The starting design is an 83-residue minibinder that lays a short strand along an exposed strand of goat beta-lactoglobulin, with a helix supporting it on either side.

Target sequence: IIVTQTMKGLDIQKVAGTWYSLAMAASDISLLDAQSAPLRVYVEELKPTPEGNLEILLQKWENGECAQKKIIAEKTKIPAVFKIDALNENKVLVLDTDYKKYLLFCMENSAEPEQSLACQCLVRTPEVDKEALEKFDKALKALPMHIRLAFNPTQLEGQCHV

Starting binder: SEEELIRRINELSREVFERAGSVEYIEIKPDFYNLEGDPEQAERARRFLIRNLRRSIREFREAGDPEDEEFIREMEEALRELE

Co-folded model of the target and the binder:
């Protein structure tokens, strides 16, 4: 149980729409330390379903190409916690969001939480949001993170952030 | 110390990002090498930083701007200390 911060009262329907991966962090450097690293994923869109599940549309470099991927996150009894079976991760946790500007989330594998933890700061517009980054950094203080990446605003709209 | 070297390389990464308009800014936590005695993570960090410094040095040399010569030398010095 590494991630203890979750968004209280999350209304998943309100996270719908376009998002940009402004920053990423991970507990194991190998998760992010190359373009094709396992959790180097770039969120494009969050699509809640009427049933309360969450479709996550993202891009990832695979085989030298920027590929599109869709992950289905299944709701649980806890509104901020979802189950996935993708990227060798089994949980998605929404840590905090104001719905209109930023959203902080983490992925982990419950079997190896200290070696699988990866978190992102998502933003609605392709701009540096310093307040969102400060909230991200505060959330990371309690987590065993070893690598952090941030991306150029002019590149945030690019396919696989190029 | 290795922690101070990491801090310097994080600062260089920020400058690369700002000067070249690079896609990403990279930061590895400076106290990484002492964290829970995890030498495997420290070795991965070293290799990652070496790759990024080499890429950055190459990119700045290919651009050929004389105003960047001192910055390139700073990156080369950090690279030598990592290697």
């Amino acid at each position: 149980i590494i991630v203890t911060q979750t968004m209280k009262g999350l209304d998943i329907q309100k996270v719908a729409g376009t998002w940009y991966s402004l920053a990423m962090a991970a507990s194991d450097i190998s998760l992010l330390d190359a373009q094709s690293a396992p959790l180097r994923v770039y969120v494009e869109e969050l699509k809640p379903t009427p049933e309360g599940n969450l479709e996550i549309l993202l891009q990832k470099w695979e085989n030298g190409e920027c590929a599109q991927k869709k992950i289905i996150a299944e709701k649980t009894k806890i509104p901020a916690v979802f189950k996935i079976d993708a990227l060798n991760e089994n949980k998605v946790l929404v840590l905090d969001t104001d719905y209109k500007k930023y959203l902080l989330f983490c992925m982990e594998n419950s079997a190896e939480p200290e070696q699988s933890l990866a978190c992102q700061c998502l933003v609605r517009t392709p701009e540096v949001d310093k307040e969102a980054l400060e909230k991200f950094d505060k959330a990371l203080k309690a987590l065993p993170m070893h690598i952090r990446l941030a991306f150029n605003p002019t590149q945030l709209e690019g396919q696989c952030h190029v | 110390s290795e922690e101070e070297l990491i801090r310097r390389i994080n600062e260089l990464s920020r400058e690369v990002f700002e000067r070249a308009g690079s896609v990403e800014y990279i930061e590895i936590k400076p106290d990484f090498y002492n964290l829970e005695g995890d030498p495997e993570q420290a070795e991965r960090a070293r290799r990652f930083l070496i790759r990024n410094l080499r890429r950055s040095i190459r990119e700045f040399r290919e651009a050929g701007d004389p105003e960047d010569e001192e910055f390139i030398r700073e990156m080369e010095e950090a690279l030598r200390e990592l290697e």

Binder Y25, E27 and K29 pair through their backbones with target A150, R148 and H146. The binder's first helix rests F17 on target F151 and N152, while its second faces the target's stretch from D28 to D33. All structures and outcomes here come from computation, and none has been measured experimentally. Mutations always refer to the binder, and each variant is built on the incumbent, the best design so far.

We begin with V23→M/F48→R. V23 grazes target N152 and Q155, and F48 lies against target D33 and I147. Next to the incumbent, this variant is predicted to bind far worse, with no reliable pose. Arginine might seem a good partner for D33, but putting a charge against I147 could be costly.

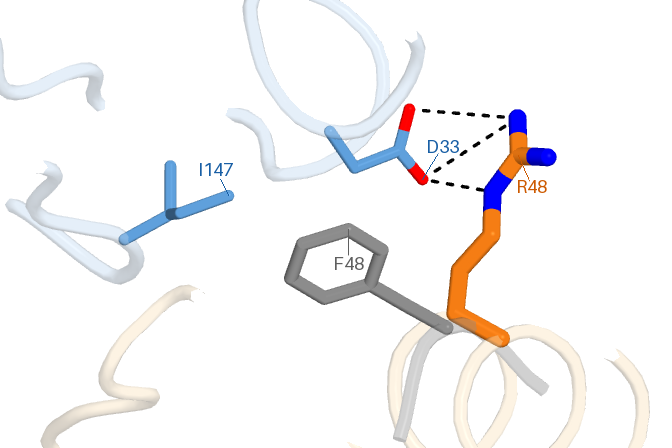
F48→R beside target D33 and I147, with the old side chain gray, the new one orange and target residues blue. The close-ups each come from a single predicted structure, whose polar contacts are dashed; the text follows the consensus of the predictions, so the two can differ.

Q41→M/R44→N alters the second helix, where Q41 hydrogen-bonds to target D28 and the I29 backbone, and R44 touches target S30 and forms a salt bridge with D33. If tested, it should come out far behind the incumbent. No convincing complex emerges, plausibly because methionine cannot replace the hydrogen bonds and asparagine is short and uncharged.

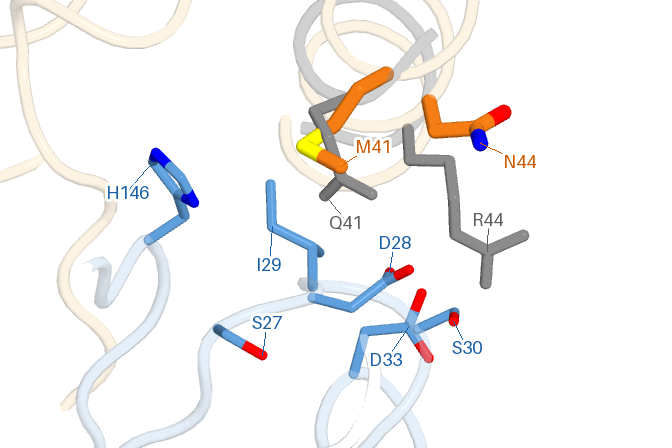
Q41→M/R44→N near target D28, I29, S30 and D33.

In F17→D/I26→M/E27→L, the old residues respectively contact target F151 and N152, rest on L149, and pair with the R148 backbone. Our model suggests that recognition is about unchanged. The pose shifts, however: D17 and M26 find no stable partner, L27 pairs with target N152, and binder Y33 pairs with target H146. This looks like an alternative strand alignment, so it says little about tolerance in the original one.

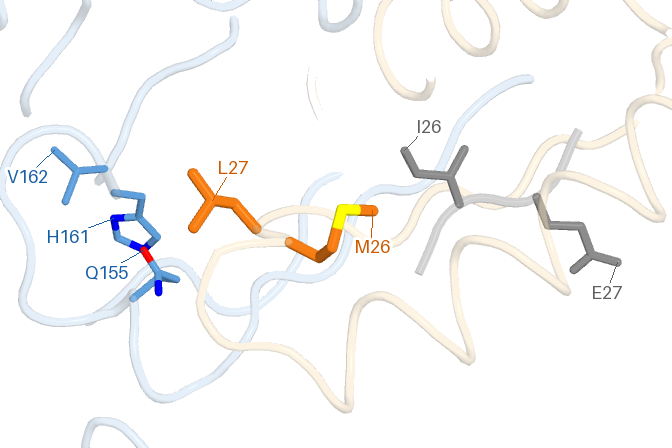
I26→M/E27→L near target Q155, H161 and V162, with the earlier binder superposed on the new pose.

F17→L/Q41→L/F48→Y changes both helices, at the contacts with target F151 and N152, D28 and I29, and D33 and I147. The model says the interface is greatly weakened, and it cannot place the binder with confidence. Losing a ring at 17, losing an amide at 41 or adding a hydroxyl beside target I147 could each contribute.

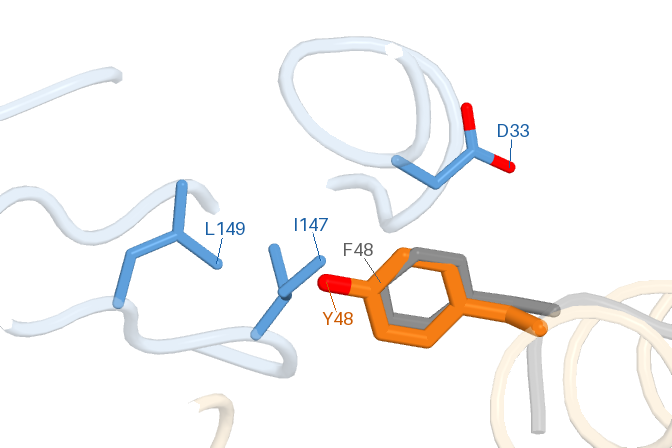
F48→Y among target D33, I147 and L149.

F17→Y/Y25→L replaces the ring on target F151 and N152 and the one on target A150. This variant should bind far more tightly, and it becomes the incumbent. Y17 now touches A150 as well and hydrogen-bonds to the F151 backbone, while L25 preserves the pairing and packing with A150. Backbone hydrogen bonds also link binder Y17 and V23 to target N152. The new hydroxyl may anchor the helix, and the smaller leucine may make room for it, but the two effects are not separated.

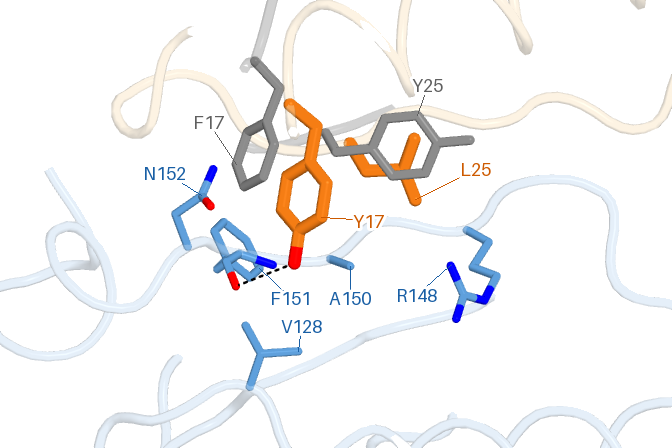
F17→Y/Y25→L around target R148, A150, F151 and N152.

Next is I9→T/G21→E/I26→V. I9 has no lasting target contact, the G21 backbone bonds to target T154, and I26 sits on target L149. The modelled complex appears about as stable as the incumbent, which stays. E21 keeps the backbone bond and V26 still covers L149, so a slightly smaller branched side chain seems adequate there.

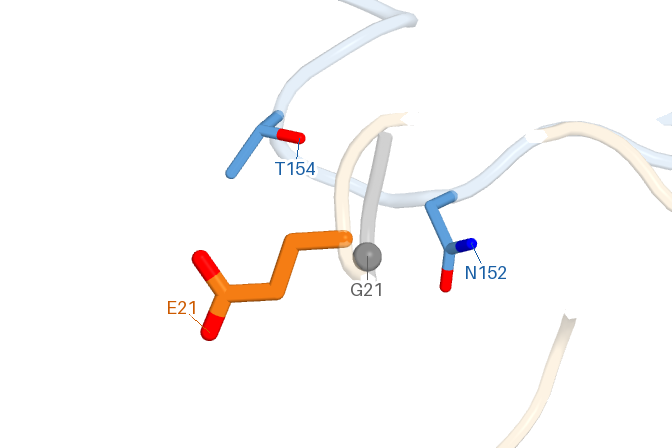
G21→E beside target N152 and T154.

V23→H/Q41→M involves a backbone bond to target N152 and the glutamine's contacts with target D28 and I29. The variant is predicted to bind about as well as the incumbent and is not kept. H23 retains the backbone bond, and M41 settles on target S30. Since methionine is tolerated here, R44→N becomes the likelier culprit in the earlier pair, although the background differs.

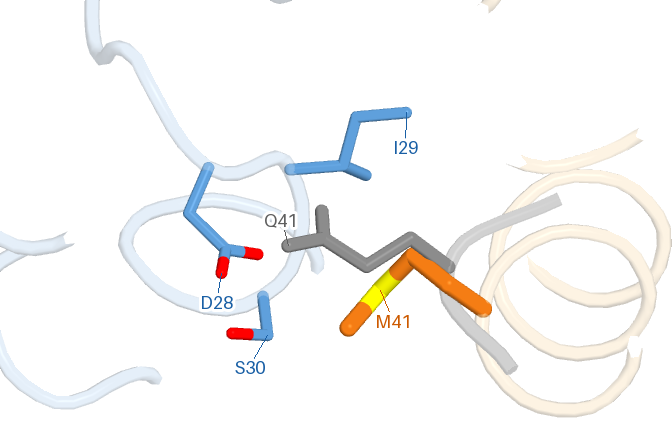
Q41→M near target D28, I29 and S30.

In L25→I/K29→N/F32→T, L25 pairs with target A150, K29 pairs with target H146, and F32 lies across target I29 and H146. In a test, we would expect it to trail the incumbent by a wide margin. Both pairings survive, but T32 reaches only H146, and backbone bonds from binder Y17 and S22 to target N152 and Q155 disappear. New hydrogen bonds from N29 and T32 apparently cannot make up for these losses.

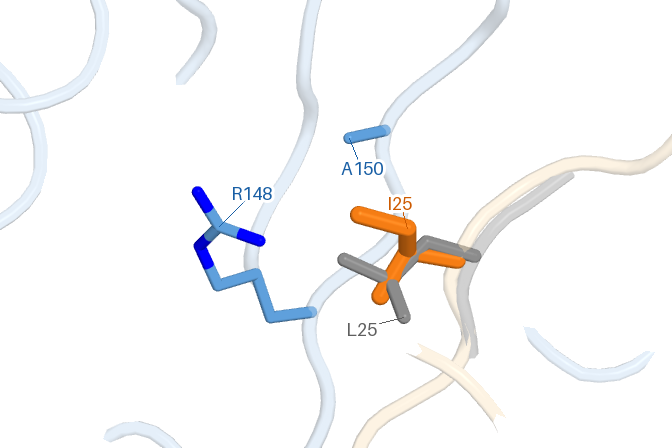
L25→I beside target R148 and A150.

E24→A/L25→Q/E27→K changes the residue on target A150 and two glutamates that form salt bridges, E24 with target R40 and E27 with target R148. Our model suggests that this severely hinders recognition. The backbone pairing holds and Q25 hydrogen-bonds to R148, but both bridges and the packing on A150 are gone. Removing acids and adding a lysine probably suits this arginine-flanked edge poorly.

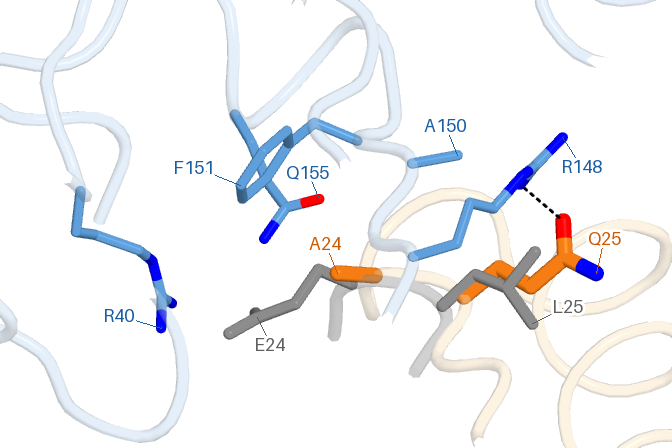
E24→A/L25→Q among target R40, R148, A150, F151 and Q155.

Y17→M/E24→G/F48→V acts on the tyrosine over target A150 to N152, the glutamate touching target R40, F151 and Q155, and the ring on target D33 and I147. The computed interface is much weaker. M17 reaches only A150, G24 merely brushes Q155, V48 loses I147, and binder L25 unpairs from A150. The smaller side chains seem to leave the strand undersupported.

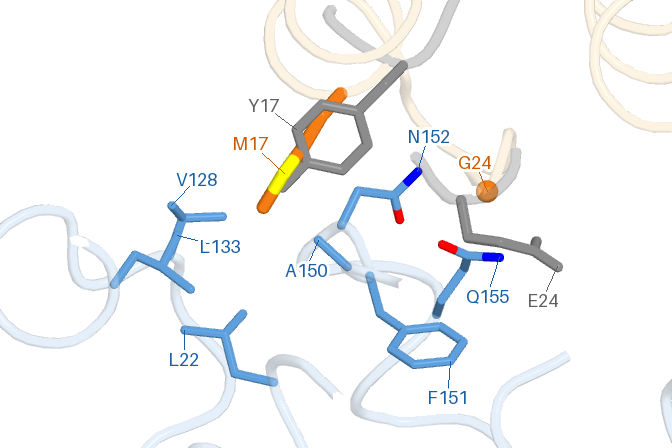
Y17→M/E24→G near target A150, F151, N152 and Q155.

Y17→F/G21→E/E24→R concerns the hydrogen bond to the target F151 backbone, the backbone link to T154 and the salt bridge to R40. It should bind much less tightly than the incumbent. The binder adopts a different pose in which none of the three holds a target contact. G21→E was tolerated before, so suspicion falls on the missing hydroxyl and on a positive charge facing target R40.

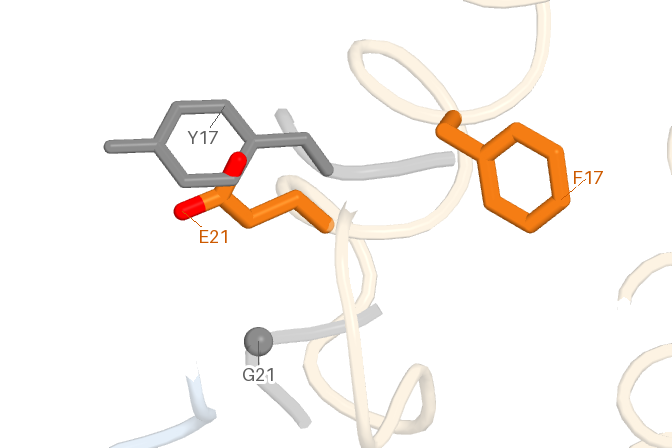
Y17→F/G21→E, with the earlier binder superposed on the new pose and no target residue near enough to draw.

For L25→A/E27→R/L35→F, the original partners are target A150, R148 and H146, respectively. With these mutations, the predicted complex looks far less stable. The pose slides, leaving A25 without a partner, R27 paired with target N152 and F35 on target I29. Repulsion from R148 and reduced packing on A150 could both disfavor the original alignment.

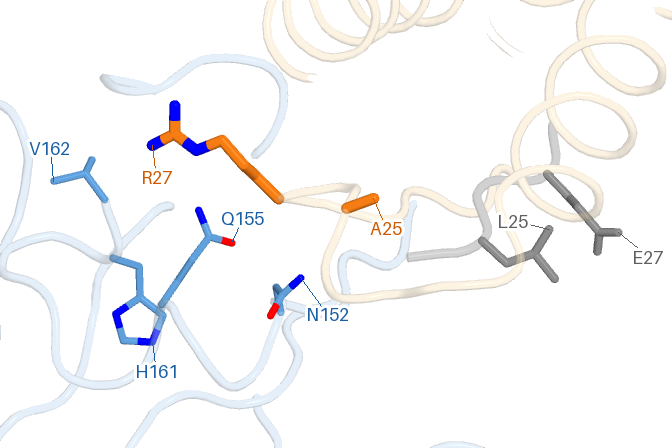
L25→A/E27→R near target N152, Q155, H161 and V162, with the earlier binder superposed on the new pose.

In G21→E/K29→D/N52→Y, G21 and K29 make backbone bonds to target T154 and H146, and N52 has no persistent contact. This variant is predicted to bind better, and it takes over as incumbent. Both backbone bonds remain, Y52 finds no steady partner, and binder E24 actually loses its bridge to target R40. The contacts do not explain the gain, though a more negative binder may suit this basic patch.

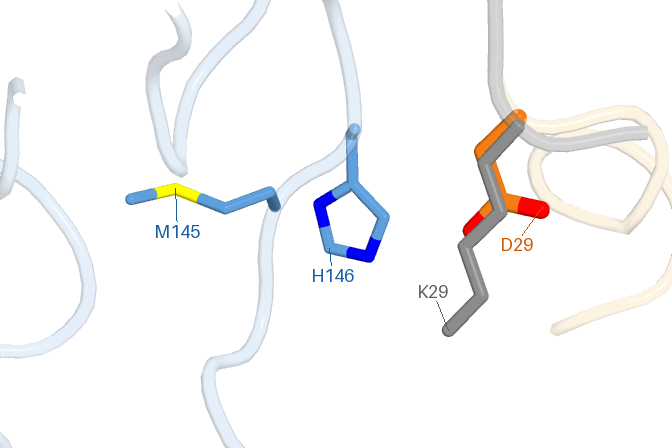
K29→D beside target M145 and H146.

I28→R/R44→T replaces an isoleucine nestled against target I29 and I147, and the arginine on target S30 and D33. Put to the test, it should fall far behind the incumbent. No dependable pose is found, probably because a charge enters a hydrophobic contact just as the salt bridge to D33 is removed.

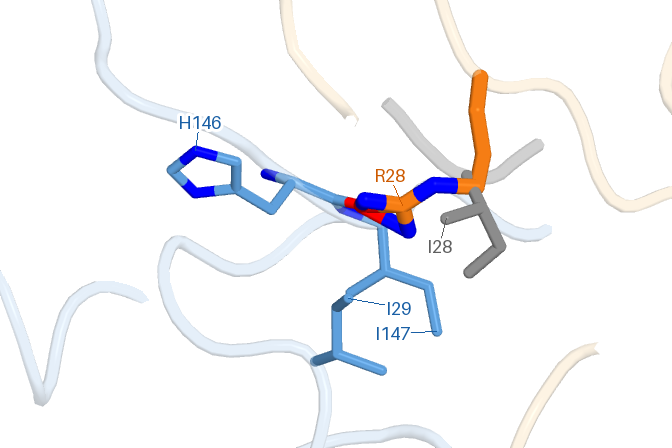
I28→R among target I29, H146 and I147.

Y17→H/L25→I/I26→E changes the side chains covering target A150 to N152 and L149. The model suggests recognition is badly impaired and gives no trustworthy placement. Glutamate is a poor match for a leucine surface, and histidine may be too short to reproduce the tyrosine's hydrogen bond. L25→I again comes with other mutations, so its share is unknown.

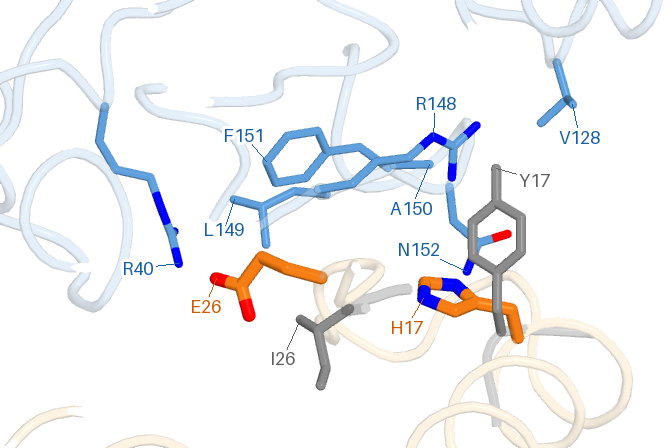
Y17→H/I26→E near target R148 to N152, with the variant superposed on the earlier design's pose.

E24→P/L25→E/F48→L alters residues touching target F151 and Q155, A150, and D33 and I147, respectively. The model says the interface weakens, and the incumbent stands. E25 gains a salt bridge to target R148 but stops packing on A150, P24 loses the hydrogen bonds to Q155, and L48 no longer reaches I147. The added charge pair seems not to repay these losses.

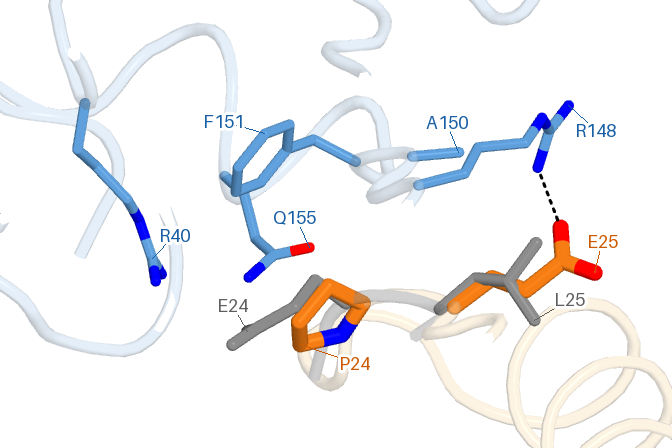
E24→P/L25→E among target R40, R148, A150, F151 and Q155.

The best design overall therefore carries F17→Y/G21→E/Y25→L/K29→D/N52→Y. Its interface is modelled with confidence, and it is predicted to bind far better than the starting design.

Final binder: SEEELIRRINELSREVYERAESVELIEIDPDFYNLEGDPEQAERARRFLIRYLRRSIREFREAGDPEDEEFIREMEEALRELE

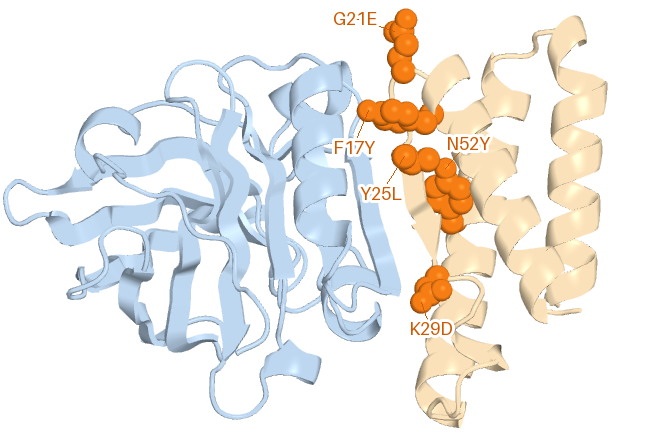
The final complex, with the target pale blue, the binder pale orange and the side chains that differ from the start as orange spheres.

For this target, the predictions favor a binder strand paired through positions 25, 27 and 29 with target A150, R148 and H146. They favor tyrosine at binder 17, packing and hydrogen-bonding at target F151, together with leucine at 25. On the hydrophobic side, they favor isoleucine or valine at 26 over target L149, isoleucine at 28 against target I29 and I147, and phenylalanines at 32 and 48 to cover the same patch. The preferred charges are glutamate at 27 for target R148 and arginine at 44 for target D33, with glutamate at 24 hydrogen-bonding to target Q155. Binder positions 21, 23 and 41 look more permissive.

Because the mutations came in groups, these preferences remain inferences. The predictions argue against positive charges facing target R40 or R148, charged side chains against target I147 or L149, and giving up nonpolar packing to gain a polar contact.